Designing a minibinder against a DUF296 domain-containing protein

The target, a DUF296 domain-containing protein from Pseudonocardiaceae: MLVQVERLSRTPDDVTLVTLRTPIGTVSACWAGNLEAAAGEHHVEWELDEEFRWGSNCLPVAVEEPCLRQDEHAVFCRGRLGLTGIEAAQPFAHLELADAVIDLGHVDALPPGMAGAWVEVHLGPEKITIYPYQL

The starting binder, a helical protein of 75 residues: SIKEKIYELADEMGKEKDSEEAYEAYASAGMLYAATGEPLTEEQKKLLKERYGDAVSEEEIEEFVEKVKELIENQ

Predicted structure:
Amino acid sequence: MLVQVERLSRTPDDVTLVTLRTPIGTVSACWAGNLEAAAGEHHVEWELDEEFRWGSNCLPVAVEEPCLRQDEHAVFCRGRLGLTGIEAAQPFAHLELADAVIDLGHVDALPPGMAGAWVEVHLGPEKITIYPYQL
Amino acid sequence: SIKEKIYELADEMGKEKDSEEAYEAYASAGMLYAATGEPLTEEQKKLLKERYGDAVSEEEIEEFVEKVKELIENQ
């Protein structure tokens, strides 16, 4: 995903938090790249370091459009749920977030037949890490 | 399909309240119920209210889920 990286701040845990302008919304996340080159346009990969549970921080939604949104406590990621190993007892989940694919791991209590469903996951911005890469 | 009927019912009740947030809360609640057939927990109702503001009460969510249950039972 191509994003505009702005405004850097440091958390008490020495993590660099940035503001990301993306095609689908503006959110905060942790920056894993070079601090001196952070400002500006970057192609990024996303990592969500959270345990997701159906009906808690992973909810079905009516709006079938990708979206990134933030309030005072959490980042909300709306996307299409994908499953790998659907015949397995615990399939691996990913979120299709516009042109990005984000691993969710095993979503706890995920009902059967949820592949292709639109969901919204939420987590603190300090649990999101973005990794810049070169094409 | 049941999903389409749930969204139609949520849309009707959201329009009655003149609230897009109510529509979204109802739709999420209906889909949570339809996936498992289990009543929503107090935590789930609270989460929907927090996510979608004060657009719906817990009682209104419960009433909507009962309508979804009837919809599913009547096929």

The site centered on the target's stretch from Trp54 to Glu64, whose Leu59, Pro60, Val61 and Ala62 offered a nonpolar surface. Arg69, Phe76, Pro111, Met114 and Glu120 lay nearby. The binder laid its second helix along this surface, flanked by the first and third. All structures and outcomes here were computed, with each edit's effect inferred from a predicted interface rather than measured. Edits were made on the best design so far, called the working design.

The first design changed binder Glu24 to Leu, Ala27 to Lys and Leu48 to Met. Together these seemed, in prediction, highly unfavorable to binding. Glu24 had rested on target Val63, Ala27 had grazed Ala62, and Leu48 had no consistent partner. The variant could not be placed reliably, though a charged lysine may have suited the nonpolar surface poorly.

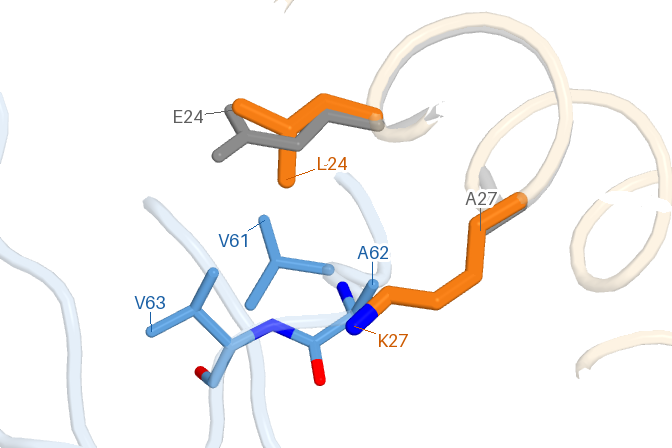
Binder Ala27 to Lys and Glu24 to Leu near target Val61, Ala62 and Val63, with old side chains gray, new ones orange and target residues blue. In every panel, a dashed line is a polar contact in that particular model; the text follows the consensus of the predictions, so the two can differ.

Next came Lys3 to His, Met31 to Tyr and Gln44 to His. This variant was predicted to perform far worse than the working design. Lys3 had formed a salt bridge with target Glu64, Met31 had lain against Pro60, and Gln44 had brushed Gly55. Histidine is shorter than lysine and mostly neutral, so losing the salt bridge was one plausible cause.

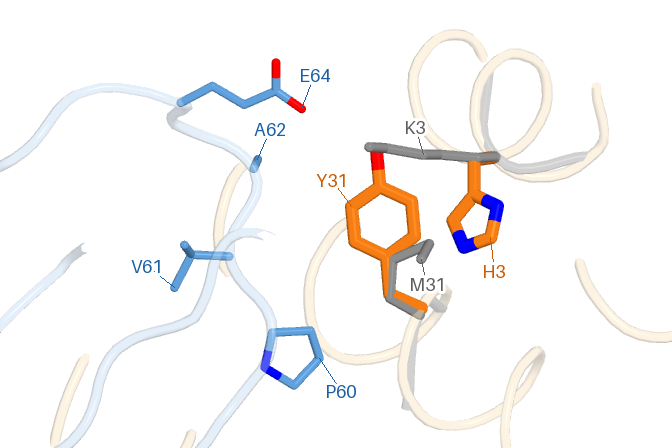
Met31 to Tyr and Lys3 to His near target Pro60 and Glu64.

With Ala27 to Val alone, predicted recognition of the target improved. Where alanine had only just reached target Ala62, valine packed against it. Its extra methyl groups probably filled a small nonpolar gap without burying a charge. This became the working design.

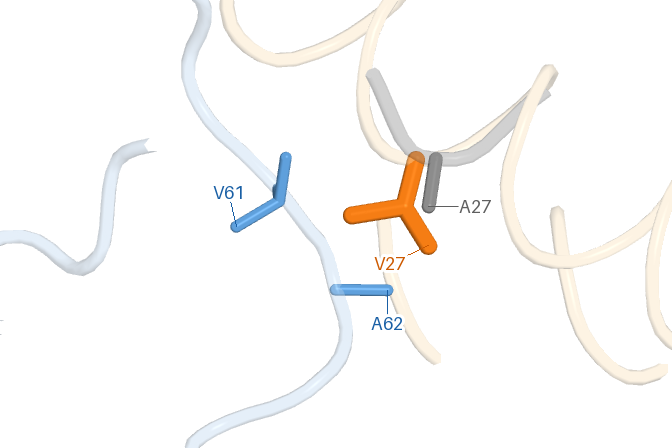
Ala27 to Val beside target Val61 and Ala62.

Tyr7 to Phe, Leu47 to Phe, Arg51 to Phe and Asp54 to Glu, placed together in the binder, appeared strongly unfavorable to predicted binding. Tyr7 had touched target Ala62 and Leu47 had touched Ser56, while Asp54 had no lasting contact. Arg51, although close to the like charges of target Arg69 and Arg78, had made a salt bridge with Glu120 that phenylalanine could not replace.

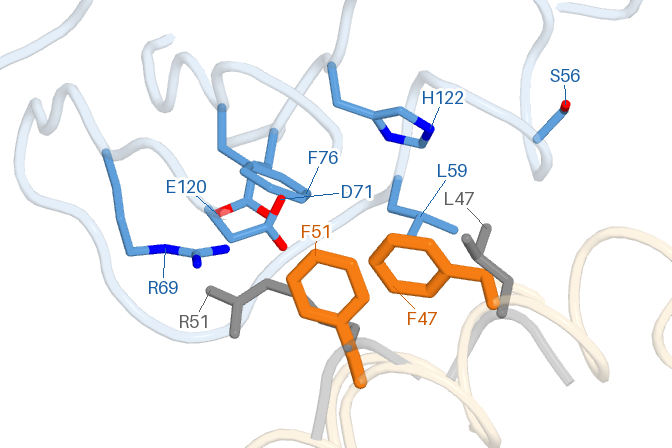
Leu47 to Phe and Arg51 to Phe near target Ser56, Leu59, Arg69 and Glu120.

A design combining Glu24 to Ala with Leu32, Gln44 and Leu47 each to Met fell far below the working design in the model. Glu24 had covered target Ala62 and Val63, and Leu32 had nestled against Trp54, Leu59 and Pro60. Gln44 and Leu47 had met Gly55 and Ser56. No dependable complex emerged, and the old contacts did not identify a culprit.

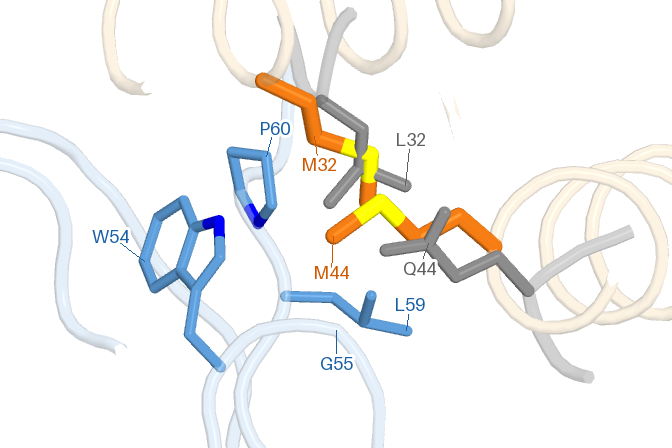
Leu32 to Met and Gln44 to Met near target Trp54, Gly55, Leu59 and Pro60.

With Ser28 to Phe, Met31 to Val, Gln44 to Asn and Arg51 to Lys, computed recognition was much poorer. Ser28 had donated a hydrogen bond to the backbone of target Pro60, which a phenylalanine side chain cannot do. The other edits shortened side chains facing Pro60, Gly55 and Glu120, so several contacts may have suffered at once.

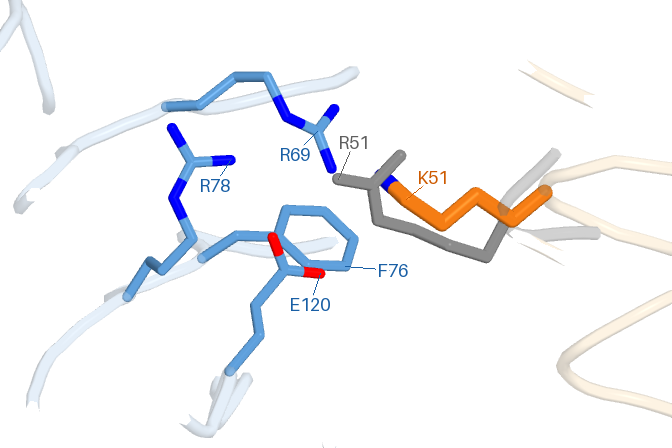
Arg51 to Lys among target Arg69, Phe76, Arg78 and Glu120.

Ser28 to Val, made by itself, was predicted to be very unfavorable to binding. Valine is only modestly larger than serine but has no hydroxyl to offer the Pro60 backbone. That this edit alone left the binder without a reliable placement suggested that the hydrogen bond, the close fit around it, or both held the second helix in position.

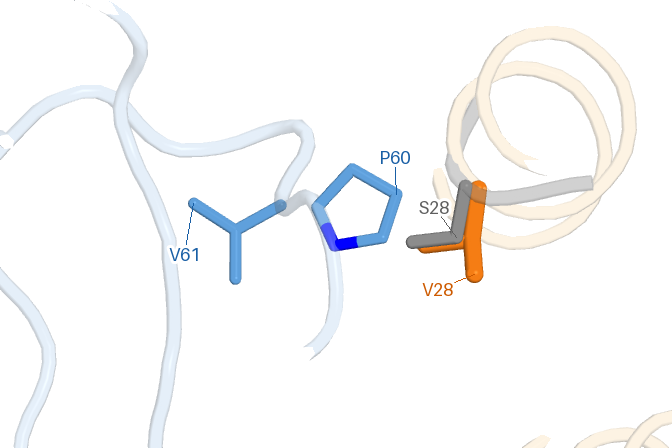
Ser28 to Val beside target Pro60 and Val61.

The variant with Glu24 to Ile, Ser28 to Gly, Leu47 to Ile and Arg51 to Glu fared far worse than the working design in prediction. The isoleucines replaced residues touching target Ala62, Val63 and Ser56. Glycine gave up the hydrogen bond to Pro60 and tends to loosen helices, while glutamate set a negative charge where arginine had paired with Glu120. Either could have contributed.

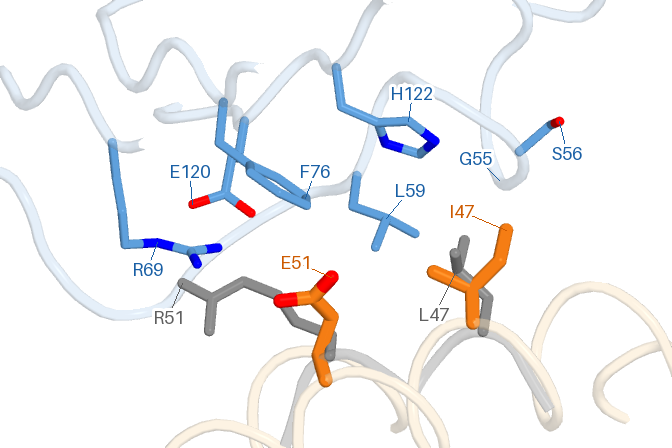
Arg51 to Glu and Leu47 to Ile near target Ser56, Leu59, Arg69 and Glu120.

Changing Ser28 to Tyr and Met31, Leu32 and Leu47 each to Phe sharply reduced modelled recognition. The first three had surrounded target Pro60, and Leu47 had leaned on Ser56. So many rigid rings probably crowded this surface, besides displacing the serine's hydrogen bond.

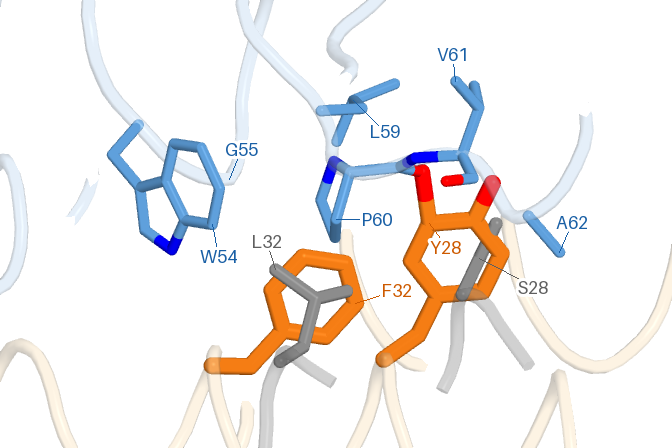
Ser28 to Tyr and Leu32 to Phe near target Trp54, Leu59 and Pro60.

Tyr23 to Glu, Ser28 to Asn and Leu47 to Gln together looked very unfavorable to predicted binding. Tyr23 had lightly touched target Ala62, and Leu47 had met Ser56. Asparagine can donate a hydrogen bond, but its longer side chain may not have reproduced serine's geometry at Pro60. The accompanying edits left this uncertain.

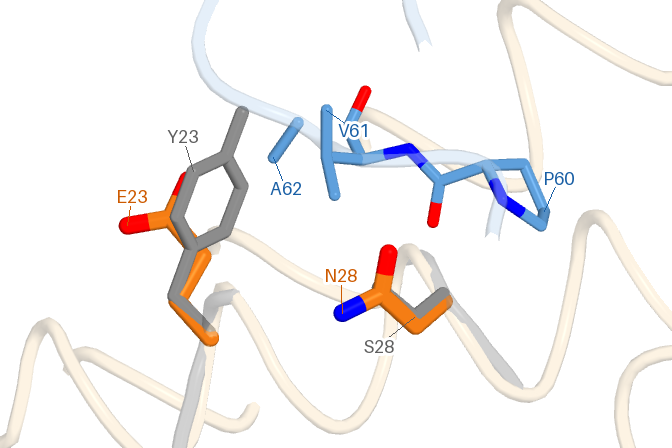
Ser28 to Asn and Tyr23 to Glu near target Pro60, Val61 and Ala62.

A variant carrying Lys3 to Glu, Tyr7 to Phe, Val27 to Tyr and Arg51 to Phe was expected to perform far worse than the working design. It removed the positive partners of both target Glu64 and Glu120. It also altered the packing of positions 7 and 27 on Ala62, where the new tyrosine may have been too bulky.

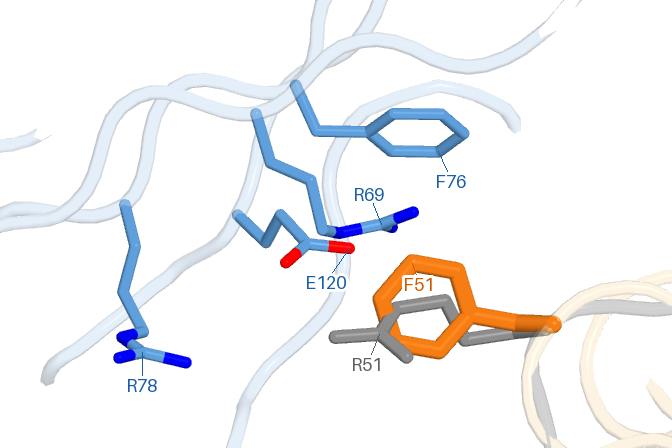
Arg51 to Phe among target Arg69, Phe76, Arg78 and Glu120.

With Met31 to Leu, Gln44 to His and Leu47 to Asn, predicted recognition was greatly improved. Leu31 kept the contact with target Pro60, and His44 the one with Gly55. Asn47 stayed against Ser56 and added a hydrogen bond to the Gly55 backbone, a natural use of an amide beside a loop.

Elsewhere, binder Ala35 reached target Met114, Thr36 reached Pro111, and Glu43 formed a salt bridge with Arg53. Binder Arg51 was no longer close to Arg78, and Leu32 lost touch with Leu59. These shifts suggested a slight reseating, for which no single edit could be credited. All three edits entered the working design.

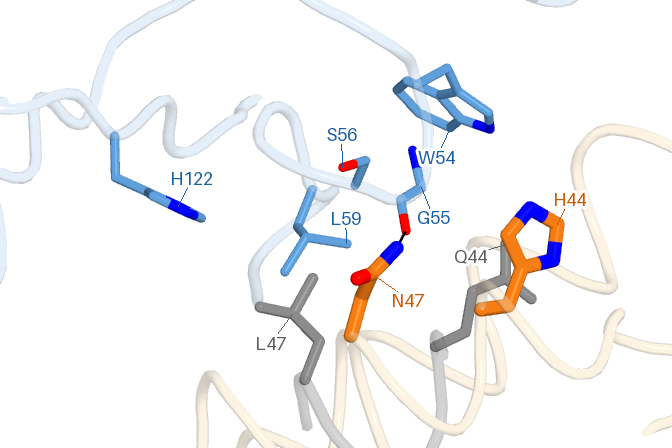
Leu47 to Asn and Gln44 to His near target Trp54, Gly55 and Ser56.

Tyr23 to Phe, Val27 to Met, Leu32 to Met and Asn47 to Val were jointly favorable to predicted binding. Phe23 and Met27 remained on target Ala62. Met32 kept Pro60 and exchanged Trp54 for Leu59. Val47 gave up the hydrogen bond to Gly55 but touched Leu59 as well as Ser56, and binder Leu31 now also reached Val61.

The Ala35 contact with target Met114, the Glu43 salt bridge and a contact between binder Leu48 and target Leu59 disappeared. Better nonpolar coverage of Leu59 through Ala62 may have outweighed these losses, and the four edits were carried forward. Met32, like His44, had earlier been part of a rejected design, a reminder that a group's result does not judge each member.

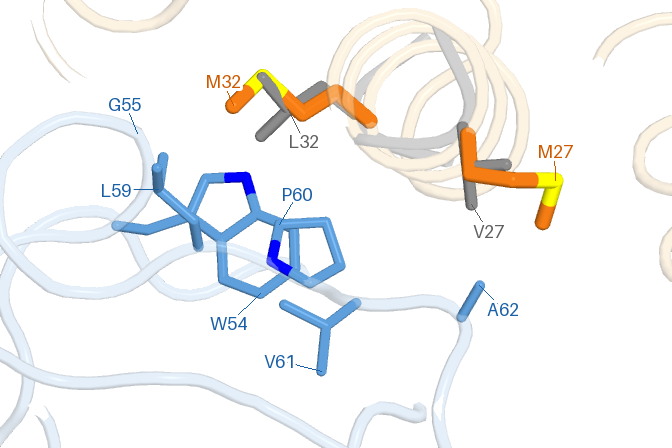
Leu32 to Met and Val27 to Met near target Leu59, Pro60, Val61 and Ala62.

The design with Leu31 to Ile, Met32 to Leu, Ala35 to Leu and His44 to Phe was modelled as far inferior to the working design. Leu31 and Met32 had together covered target Leu59 through Val61, Ala35 had sat against Pro111, and His44 against Gly55. Every replacement was nonpolar, so shape was a possible problem, through different branching at 31 or added bulk at 35.

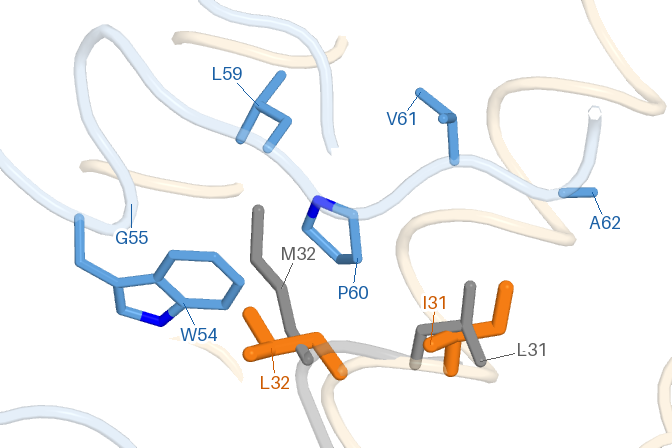
Met32 to Leu and Leu31 to Ile near target Leu59, Pro60 and Val61.

With Lys17 to Glu, Phe23 to Arg and Val47 to Phe, expected recognition was much weaker. Lys17 had no regular target partner. Arginine brought a charge to the nonpolar contact with target Ala62, and phenylalanine may have overfilled the space by Ser56 and Leu59.

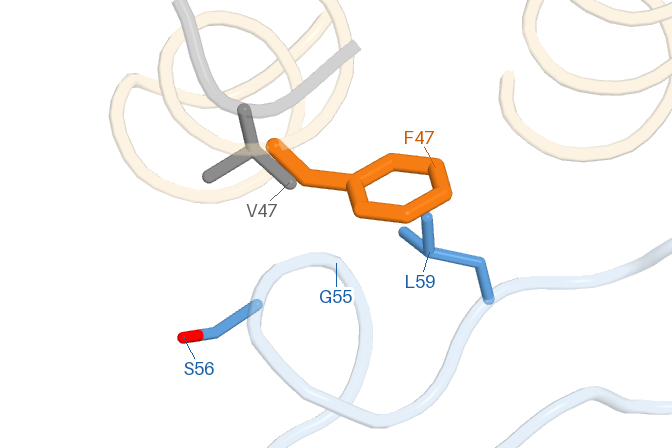
Val47 to Phe near target Gly55, Ser56 and Leu59.

Lys3 to Asn, on its own, seemed strongly unfavorable to binding in the prediction. Short, neutral asparagine could not sustain the salt bridge with target Glu64, and no trustworthy complex was obtained. Together with the earlier histidine and glutamate variants, this pointed to a need for a long, positive side chain.

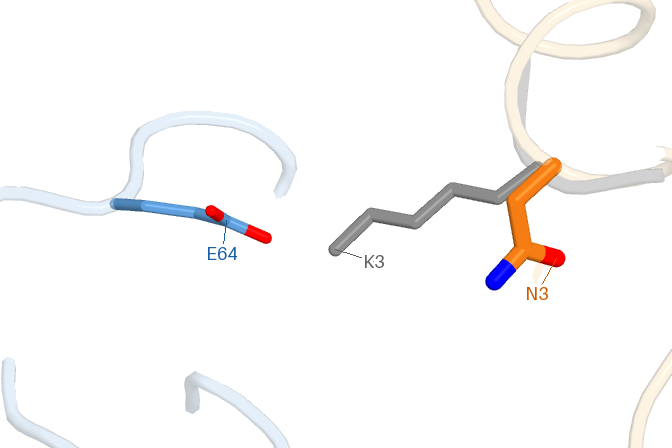
Lys3 to Asn beside target Glu64.

The best design overall carried Tyr23 to Phe, Ala27 to Met, Met31 to Leu, Leu32 to Met, Gln44 to His and Leu47 to Val relative to the start. It was predicted to be far better than the starting binder, with a confidently modelled interface.

Its sequence: SIKEKIYELADEMGKEKDSEEAFEAYMSAGLMYAATGEPLTEEHKKVLKERYGDAVSEEEIEEFVEKVKELIENQ

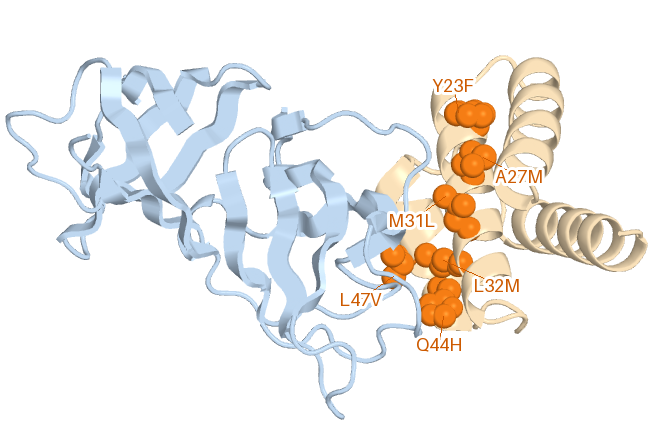
The final complex, with the target pale blue, the binder pale orange and side chains that differ from the start as orange spheres.

The predictions favored a closely fitted nonpolar face held by a few polar anchors. The best-supported anchors were binder Lys3, paired with target Glu64, and Ser28, bonded to the Pro60 backbone, since a single edit at either was very costly. Binder Arg51, which paired with Glu120 and rested on Leu59 and Phe76, also looked worth keeping, though it was never changed alone.

Between the anchors, the model preferred Phe23 and a medium-sized nonpolar residue at 27 over target Ala62, with Leu31 and Met32 across Leu59 through Val61. Small Ala35 and Thr36 met Pro111, His44 met Gly55, and a compact valine or asparagine suited position 47 beside Ser56. The predictions argued most clearly against replacing Lys3 or Ser28. More tentatively, because these edits came in groups, they argued against charges at 23 or 27 and aromatic rings at 27, 31, 32 or 47.